Side-chain replacements in a minibinder against a Rhodobacterales thioredoxin family protein

The binder covers a largely helical surface of a thioredoxin family protein from Rhodobacterales, together with a short stretch of strand and the neighbouring loops. This surface mixes aromatic and aliphatic side chains with charged ones, most of them acidic.

Target sequence: MRNVIRLLGIGLALSAGAAWAEVRLVMAEQVGCAYCERWDDEIAEIYPKTGEGQAAPLLRYDIHSGTPASFELARPVNFTPTFILVVDGQEVNRIEGYPGEDFFWGLLGMMLERAEVPVVPAQPAGAEANG

Starting binder, a helical minibinder of 91 residues: QKHKKEDKIDKKLAKHDEAVKQKKEGNVEVFEKKLKRMKKKAKELGIEYYEKLKEKYTGNPPDDDEKQLRRMIEMAIELIEYLKEKKKKLQ

Co-folded model of the target and the binder:
Amino acid sequence: MRNVIRLLGIGLALSAGAAWAEVRLVMAEQVGCAYCERWDDEIAEIYPKTGEGQAAPLLRYDIHSGTPASFELARPVNFTPTFILVVDGQEVNRIEGYPGEDFFWGLLGMMLERAEVPVVPAQPAGAEANG
Amino acid sequence: QKHKKEDKIDKKLAKHDEAVKQKKEGNVEVFEKKLKRMKKKAKELGIEYYEKLKEKYTGNPPDDDEKQLRRMIEMAIELIEYLKEKKKKLQ
Repeated sequence: MRNVIRLLGIGLALSAGAAWAEVRLVMAEQVGCAYCERWDDEIAEIYPKTGEGQAAPLLRYDIHSGTPASFELARPVNFTPTFILVVDGQEVNRIEGYPGEDFFWGLLGMMLERAEVPVVPAQPAGAEANG
Repeated sequence: QKHKKEDKIDKKLAKHDEAVKQKKEGNVEVFEKKLKRMKKKAKELGIEYYEKLKEKYTGNPPDDDEKQLRRMIEMAIELIEYLKEKKKKLQ
């Protein structure tokens, strides 16, 4: 009588869980902040469509509402906007102020490289075919 | 009046792609040209700035155009120095 070995295709090949770093770009802002509004006008709409935005999803907080418990600042926030790169709940670098589009992308790219955060080309949304 | 809203996203993405390309290639000249414009604006407004990143702003003044422009110039200088160093390592 032959024994039949059944290969269970155990689709548990998913990573052992949280092995990857959790990366956020935290935007410290406040009401009436003209440069925050400028960033919103120039960057916010495209941010999630970029490789950088997918590598470091945006988290906003108002400085007058206190710092969210999900991360720790390395030092106080003294400008709005301030963009804080957070890796596994810890600030690793920041951009103080908004220096315009080109410099924002350059500085963000610099921070991500220094933190060794991988950035790949943005993944397209699945439903863009209307036009 | 609201017009050309659909084109704004494509233009913003094109600007992003160009900025990333210039950084990747270590092309500081694009960033130096933009820094020169910011310095010209500071001069026209009588705003003083440092040529090196030397100081952190302290205290809690309101965000205003003068402090923001000073900080933007300082951050631009930091990026340019970083790109120059990176270009040396690529050669």

All structures and binding effects described here are computed predictions, not laboratory measurements. Each step makes one or two replacements in the parent, meaning the best design so far.

Step 1 combines L13Q and L79Y. Binder Leu13, in helix 1, rests on target Ile46 and Lys49, while Leu79, in helix 4, lies against target Phe103, Gly106, Leu107 and Met110. The predicted outcome is essentially no change in affinity, and the parent stays. Tyr79 keeps the same partners, suggesting room for a ring, whereas Gln13 only grazes the target and binder Ile9 loses its contacts.

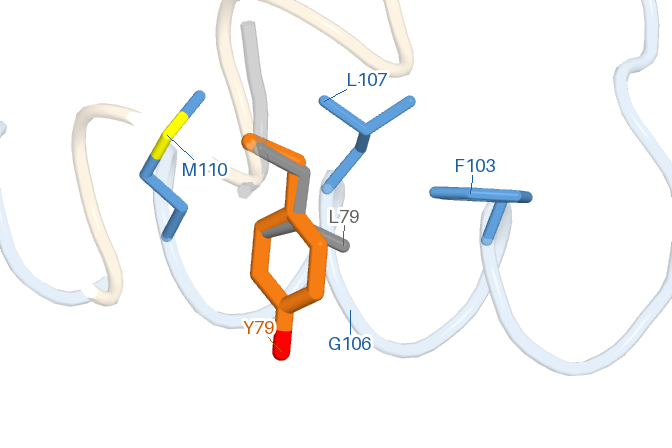
L79Y beside target Phe103, Gly106, Leu107 and Met110, with the old side chain gray, the new one orange and target residues blue. In every panel, a dashed line is a polar contact in that particular model; the text follows the consensus of the predictions, so the two can differ.

Step 2 pairs L35W with D63E. Binder Leu35, in helix 2, brushes target Phe103, and the loop residue Asp63 has no lasting contact. Computationally, the variant binds less well than the parent and is set aside. Neither new residue gains a partner, so the contacts do not explain the loss.

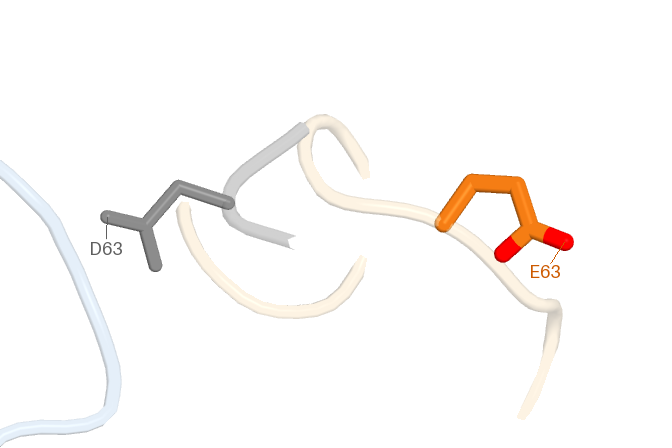
D63E, with the old binder laid onto the new pose and no target residue near enough to draw.

Step 3 makes D63W alone, at the same noncontacting loop position. The modelled binder grips the target about as well as before, and the parent is retained. Although binder Gln68 and Met72 pick up contacts elsewhere, the tryptophan finds no steady partner, which probably explains its indifference.

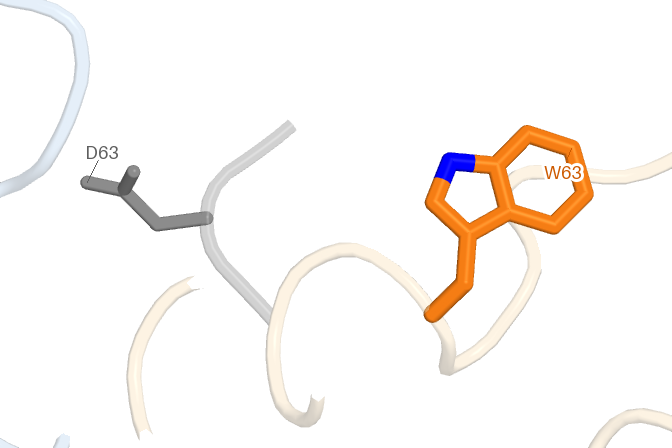
D63W, with the old binder superposed on the new pose and no target residue within drawing range.

Step 4 introduces Y82W in helix 4, where binder Tyr82 lies on target Met110 and Arg114 and hydrogen bonds to Glu113. The variant is predicted to bind about as strongly and is not adopted. Trp82 sits against target Met110 and Glu113 without the hydrogen bond, for which its broader ring may compensate.

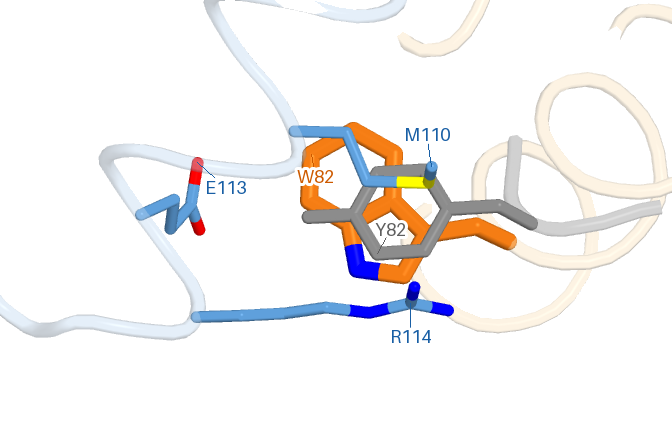
Y82W with target Met110, Glu113 and Arg114.

Step 5 combines H16F and A76M. Binder His16, in helix 1, touches target Thr50 and Trp105 and hydrogen bonds to Glu52; Ala76, in helix 4, meets target Phe103. The predicted outcome is a large loss of affinity, and both are dropped. The variant cannot be placed reliably on the target, so its contacts are unknown. A lost hydrogen bond or crowding at target Phe103 could be responsible.

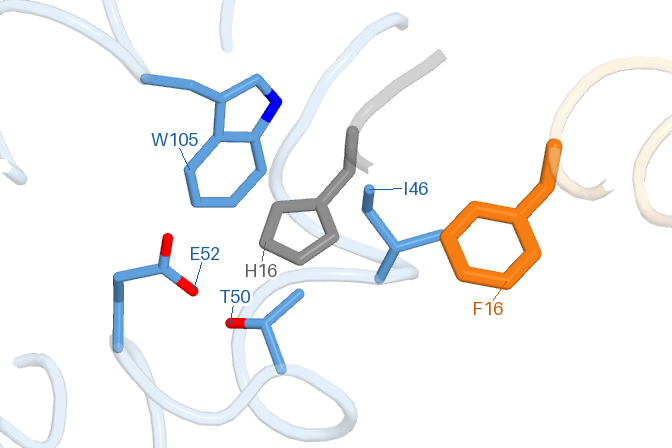
H16F, with the variant laid onto the earlier design's pose, beside target Ile46, Thr50, Glu52 and Trp105.

Step 6 makes L79Q, replacing the leucine that covers target Phe103, Gly106, Leu107 and Met110. In the computation, binding compares unfavorably with the parent, which stays. Gln79 loses target Met110 but keeps the others. A polar amide is probably a poor match for this nonpolar patch, where shedding its water brings little in return.

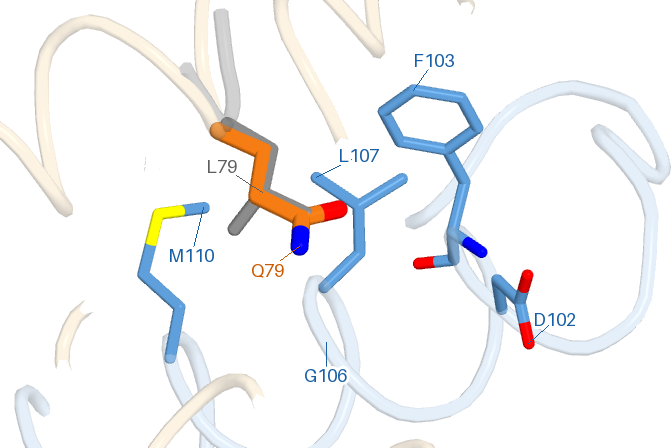
L79Q among target Asp102, Phe103, Gly106, Leu107 and Met110.

Step 7 pairs F31A with L79P. Binder Phe31, in helix 2, contacts target Asp102 and Phe103, sharing the latter with binder Leu79. With these replacements the predicted grip is far worse, and neither is kept. Ala31 no longer reaches the target, Pro79 retains only target Leu107 and Met110, and binder Lys12 and Lys15 lose their salt bridges. Proline may distort helix 4, but its effect cannot be separated from removal of the aromatic ring.

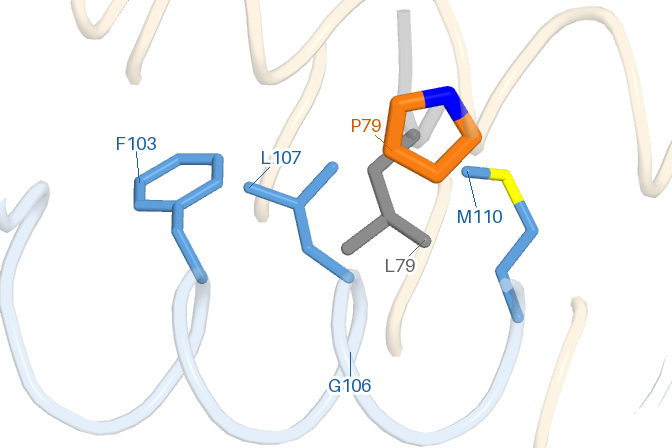
L79P with target Phe103, Gly106, Leu107 and Met110.

Step 8 introduces K67Q in helix 4, where the lysine only skims target Phe79. The variant is expected to bind about as strongly, leaving the parent in place. Gln67 settles against that ring while binder Leu13 loses target Lys49, apparently with little net effect.

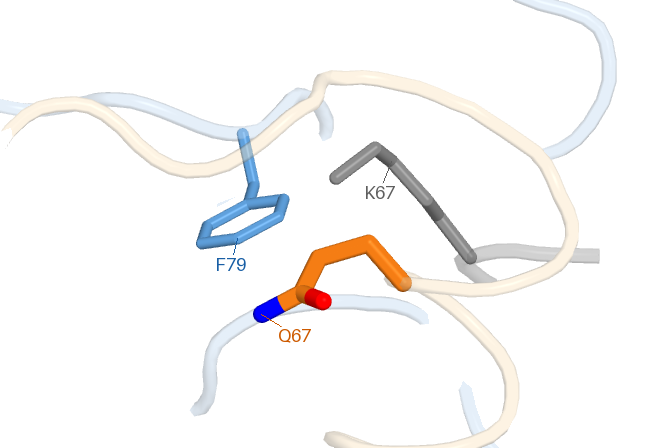
K67Q next to target Phe79.

Step 9 makes M38V in helix 2, where the methionine touches target Phe103. The predicted outcome is about the same affinity, and the parent is unchanged. The shorter valine makes no steady contact, suggesting that the methionine's contact contributes little.

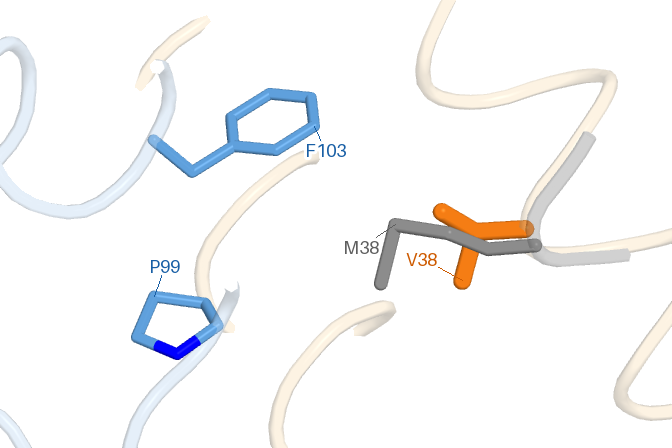
M38V with target Pro99 and Phe103.

Step 10 introduces M72F in helix 4, where the methionine lies on target Tyr98 and Pro99. Computationally, this binder binds better than the parent and takes its place. Phe72 keeps both partners and adds target Tyr35 and Gly97, while binder Lys67 and Gln68 now meet target Phe79. The flat, rigid ring probably fills this aromatic and proline-lined site better than a flexible chain does.

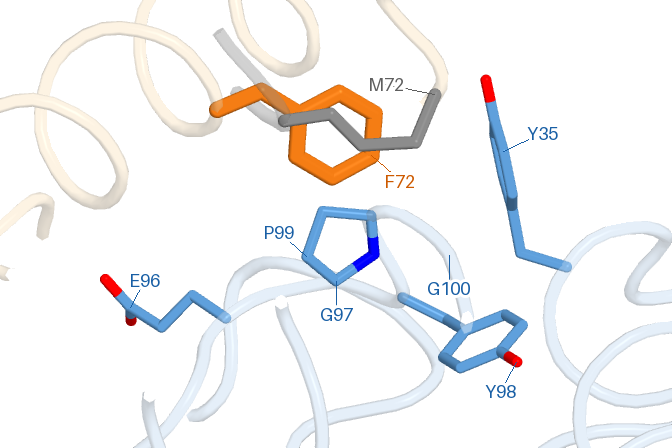
M72F among target Tyr35, Gly97, Tyr98 and Pro99.

Step 11 makes Y82F in the parent carrying M72F. Here binder Tyr82 touches target Met110 and Glu113 and hydrogen bonds to the latter. With Y82F the modelled grip is weaker, so tyrosine stays. Phe82 contacts target Met110, Glu113 and Arg114 but cannot form the bond. Since tryptophan is tolerated in step 4, the likely problem is losing the hydroxyl without gaining a larger ring.

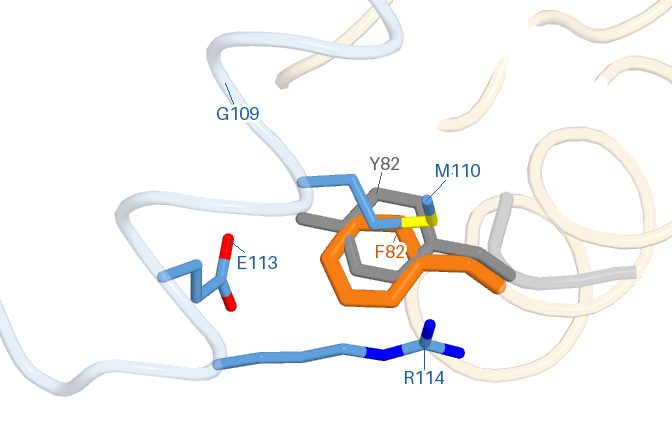
Y82F with target Gly109, Met110, Glu113 and Arg114.

Step 12 combines H16R and Y82F, replacing the binder residues that hydrogen bond to target Glu52 and Glu113, respectively. The variant is predicted to bind less strongly and is discarded. Arg16 forms a salt bridge with target Glu52 and still touches Thr50 and Trp105, while Phe82 again lacks its bond. Y82F alone could account for a loss, leaving the arginine's effect unresolved.

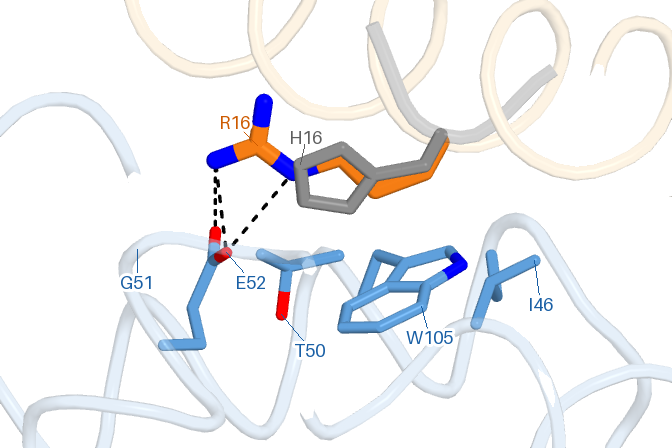
H16R with target Ile46, Thr50, Glu52 and Trp105.

Step 13 introduces Q68A in helix 4. In this parent, binder Gln68 contacts target Tyr35 and Phe79 and hydrogen bonds to the backbone of Glu96. The predicted outcome is a large loss of affinity, and glutamine is retained. Ala68 scarcely reaches target Phe79, and binder Lys67 also loses that ring. Glutamine appears to anchor this end of the helix through both its reach and its amide.

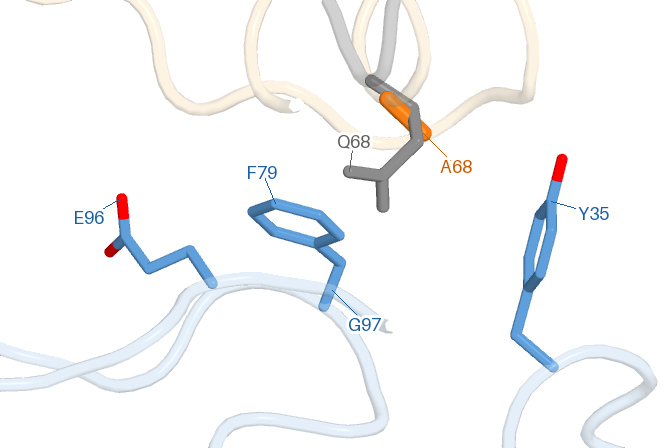
Q68A with target Tyr35, Phe79, Glu96 and Gly97.

Step 14 pairs L13F with K23F, both in helix 1. Binder Leu13 now touches only target Ile46, and Lys23 only target Gly109. Computed binding compares favorably with the parent, and both replacements are carried forward alongside M72F. Phe13 spans target Ile46 and Lys49, while Phe23 covers target Gly106, Gly109, Met110 and Glu113. The glycines leave an open patch of helix that plausibly suits a ring, although either replacement could supply the gain.

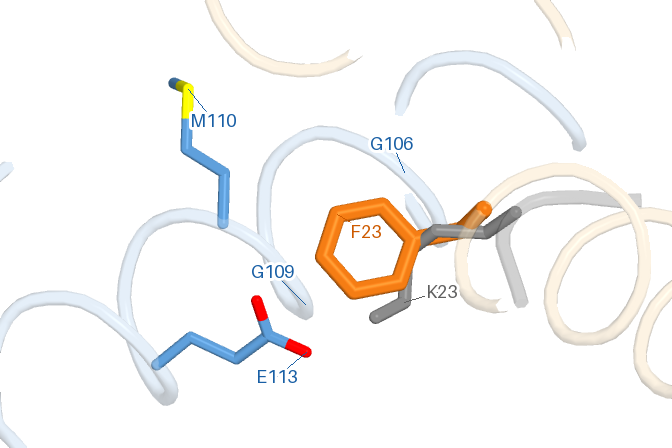
K23F with target Gly106, Gly109, Met110 and Glu113.

Step 15 makes K34R in helix 2, where the lysine touches target Phe103 and forms a salt bridge with Asp102. The predicted grip is about the same, and lysine stays. Arg34 keeps target Phe103 and trades the salt bridge for a hydrogen bond to the backbone of target Pro99, apparently an even exchange.

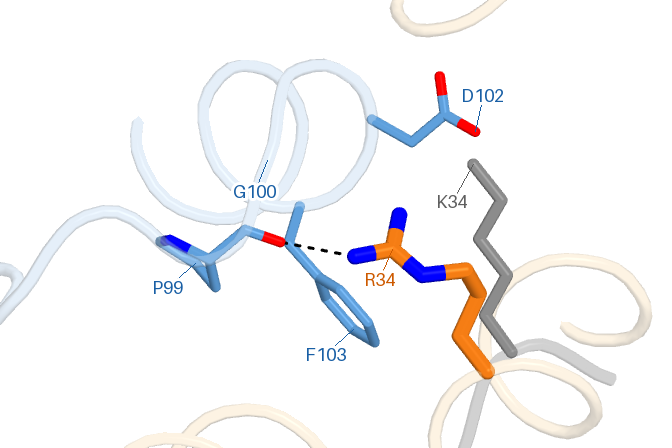
K34R with target Pro99, Gly100, Asp102 and Phe103.

Step 16 combines G46Q and Y82F. Binder Gly46 lies in a loop without steady target contact; Tyr82 touches target Met110 and Arg114 and bonds to Glu113. The variant is expected to bind less strongly and is not kept. Gln46 finds no partner, Phe82 loses the bond and target Arg114, and the salt bridges of binder helix 1 rearrange. The loss agrees with that for Y82F alone, though G46Q may contribute.

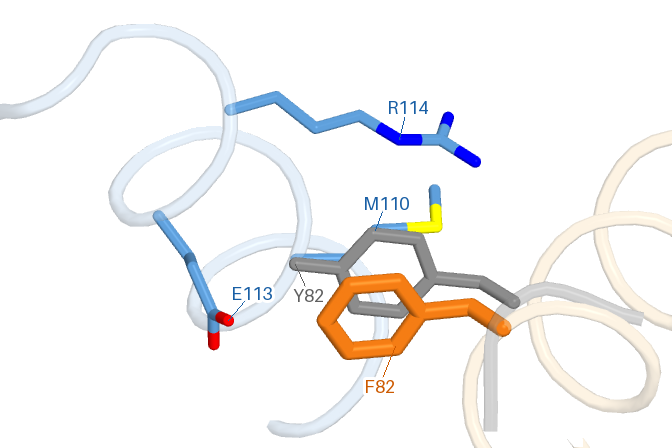
Y82F beside target Met110, Glu113 and Arg114.

Step 17 introduces I9V in helix 1, where the isoleucine leans on target Glu45. The predicted outcome is no appreciable change in affinity, so the parent stands. Val9 only brushes target Glu45 and Ile46, suggesting that this contact matters little.

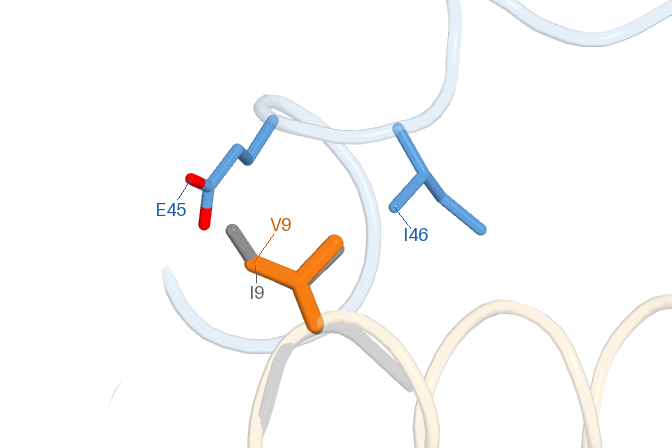
I9V with target Glu45 and Ile46.

Step 18 makes F13Y, altering the ring that rests on target Ile46 and Lys49. Computationally, the variant binds comparably to the parent, and phenylalanine stays. Tyr13 has the same partners, and its hydroxyl seems neither to help nor to interfere.

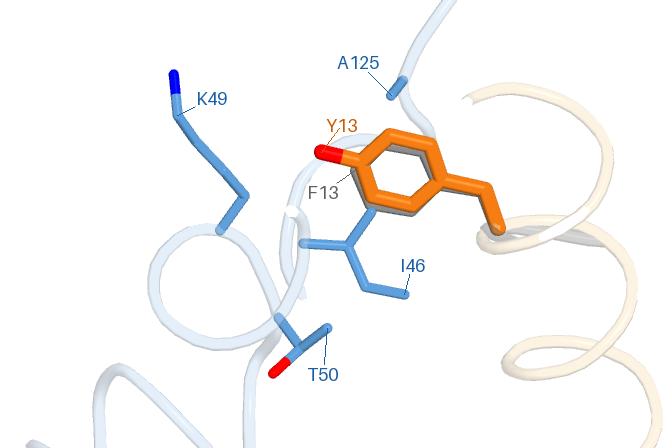
F13Y with target Ile46, Lys49, Thr50 and Ala125.

Step 19 pairs I9H with R71W. Binder Ile9 touches target Glu45, while Arg71, in helix 4, lies against target Phe79 and forms a salt bridge with Glu96. With this pair the modelled grip is worse, and the parent is retained. His9 still meets target Glu45, but Trp71 hardly touches either former partner, and binder Gln68 loses target Tyr35. The missing salt bridge is a plausible cause, though neither replacement is tested alone.

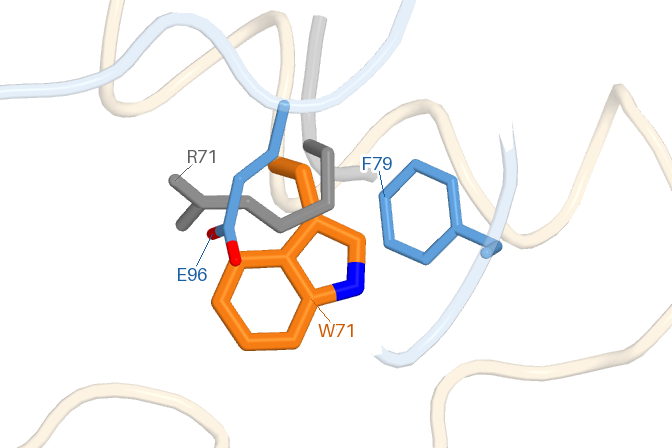
R71W with target Phe79 and Glu96.

The best design overall is that of step 14, carrying L13F, K23F and M72F. It is predicted to bind far better than the starting binder, and its interface is modelled with confidence.

Final binder: QKHKKEDKIDKKFAKHDEAVKQFKEGNVEVFEKKLKRMKKKAKELGIEYYEKLKEKYTGNPPDDDEKQLRRFIEMAIELIEYLKEKKKKLQ

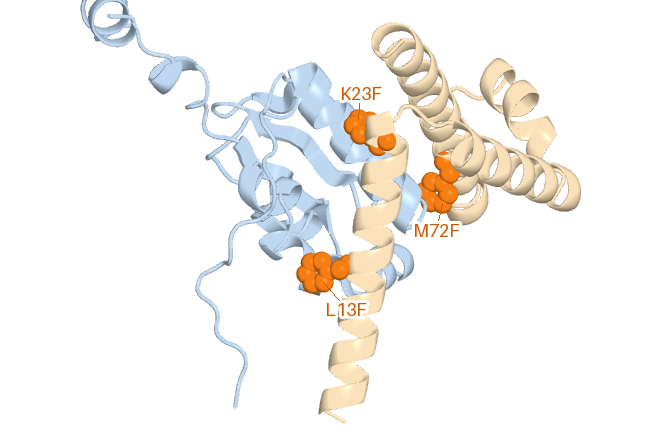
The whole final complex, with the target pale blue, the binder pale orange and the side chains that differ from the start as orange spheres.

The predictions favor an interface carried by binder helices 1 and 4, with helix 2 adding cover over target Phe103. On helix 4, single replacements support phenylalanine at 72 against target Tyr35, Tyr98 and Pro99, glutamine at 68 beside target Tyr35 and Phe79, and leucine at 79 over target Phe103, Leu107 and Met110. Tyrosine also appears tolerated at binder position 79. Position 82 favors a tyrosine bonded to target Glu113, with tryptophan comparable in the starting binder.

Evidence from paired replacements is less specific. It favors aromatic rings at binder positions 13 and 23 together, over target Ile46 and the Gly106 and Gly109 patch, and gives reason to keep binder His16, Phe31, Arg71 and the small Ala76. Binder positions 9, 34, 38, 63 and 67 each accept a replacement with little predicted effect. The predictions argue against shortening binder Gln68 to alanine, removing the Tyr82 hydroxyl, and placing a polar amide, or probably a proline, at position 79.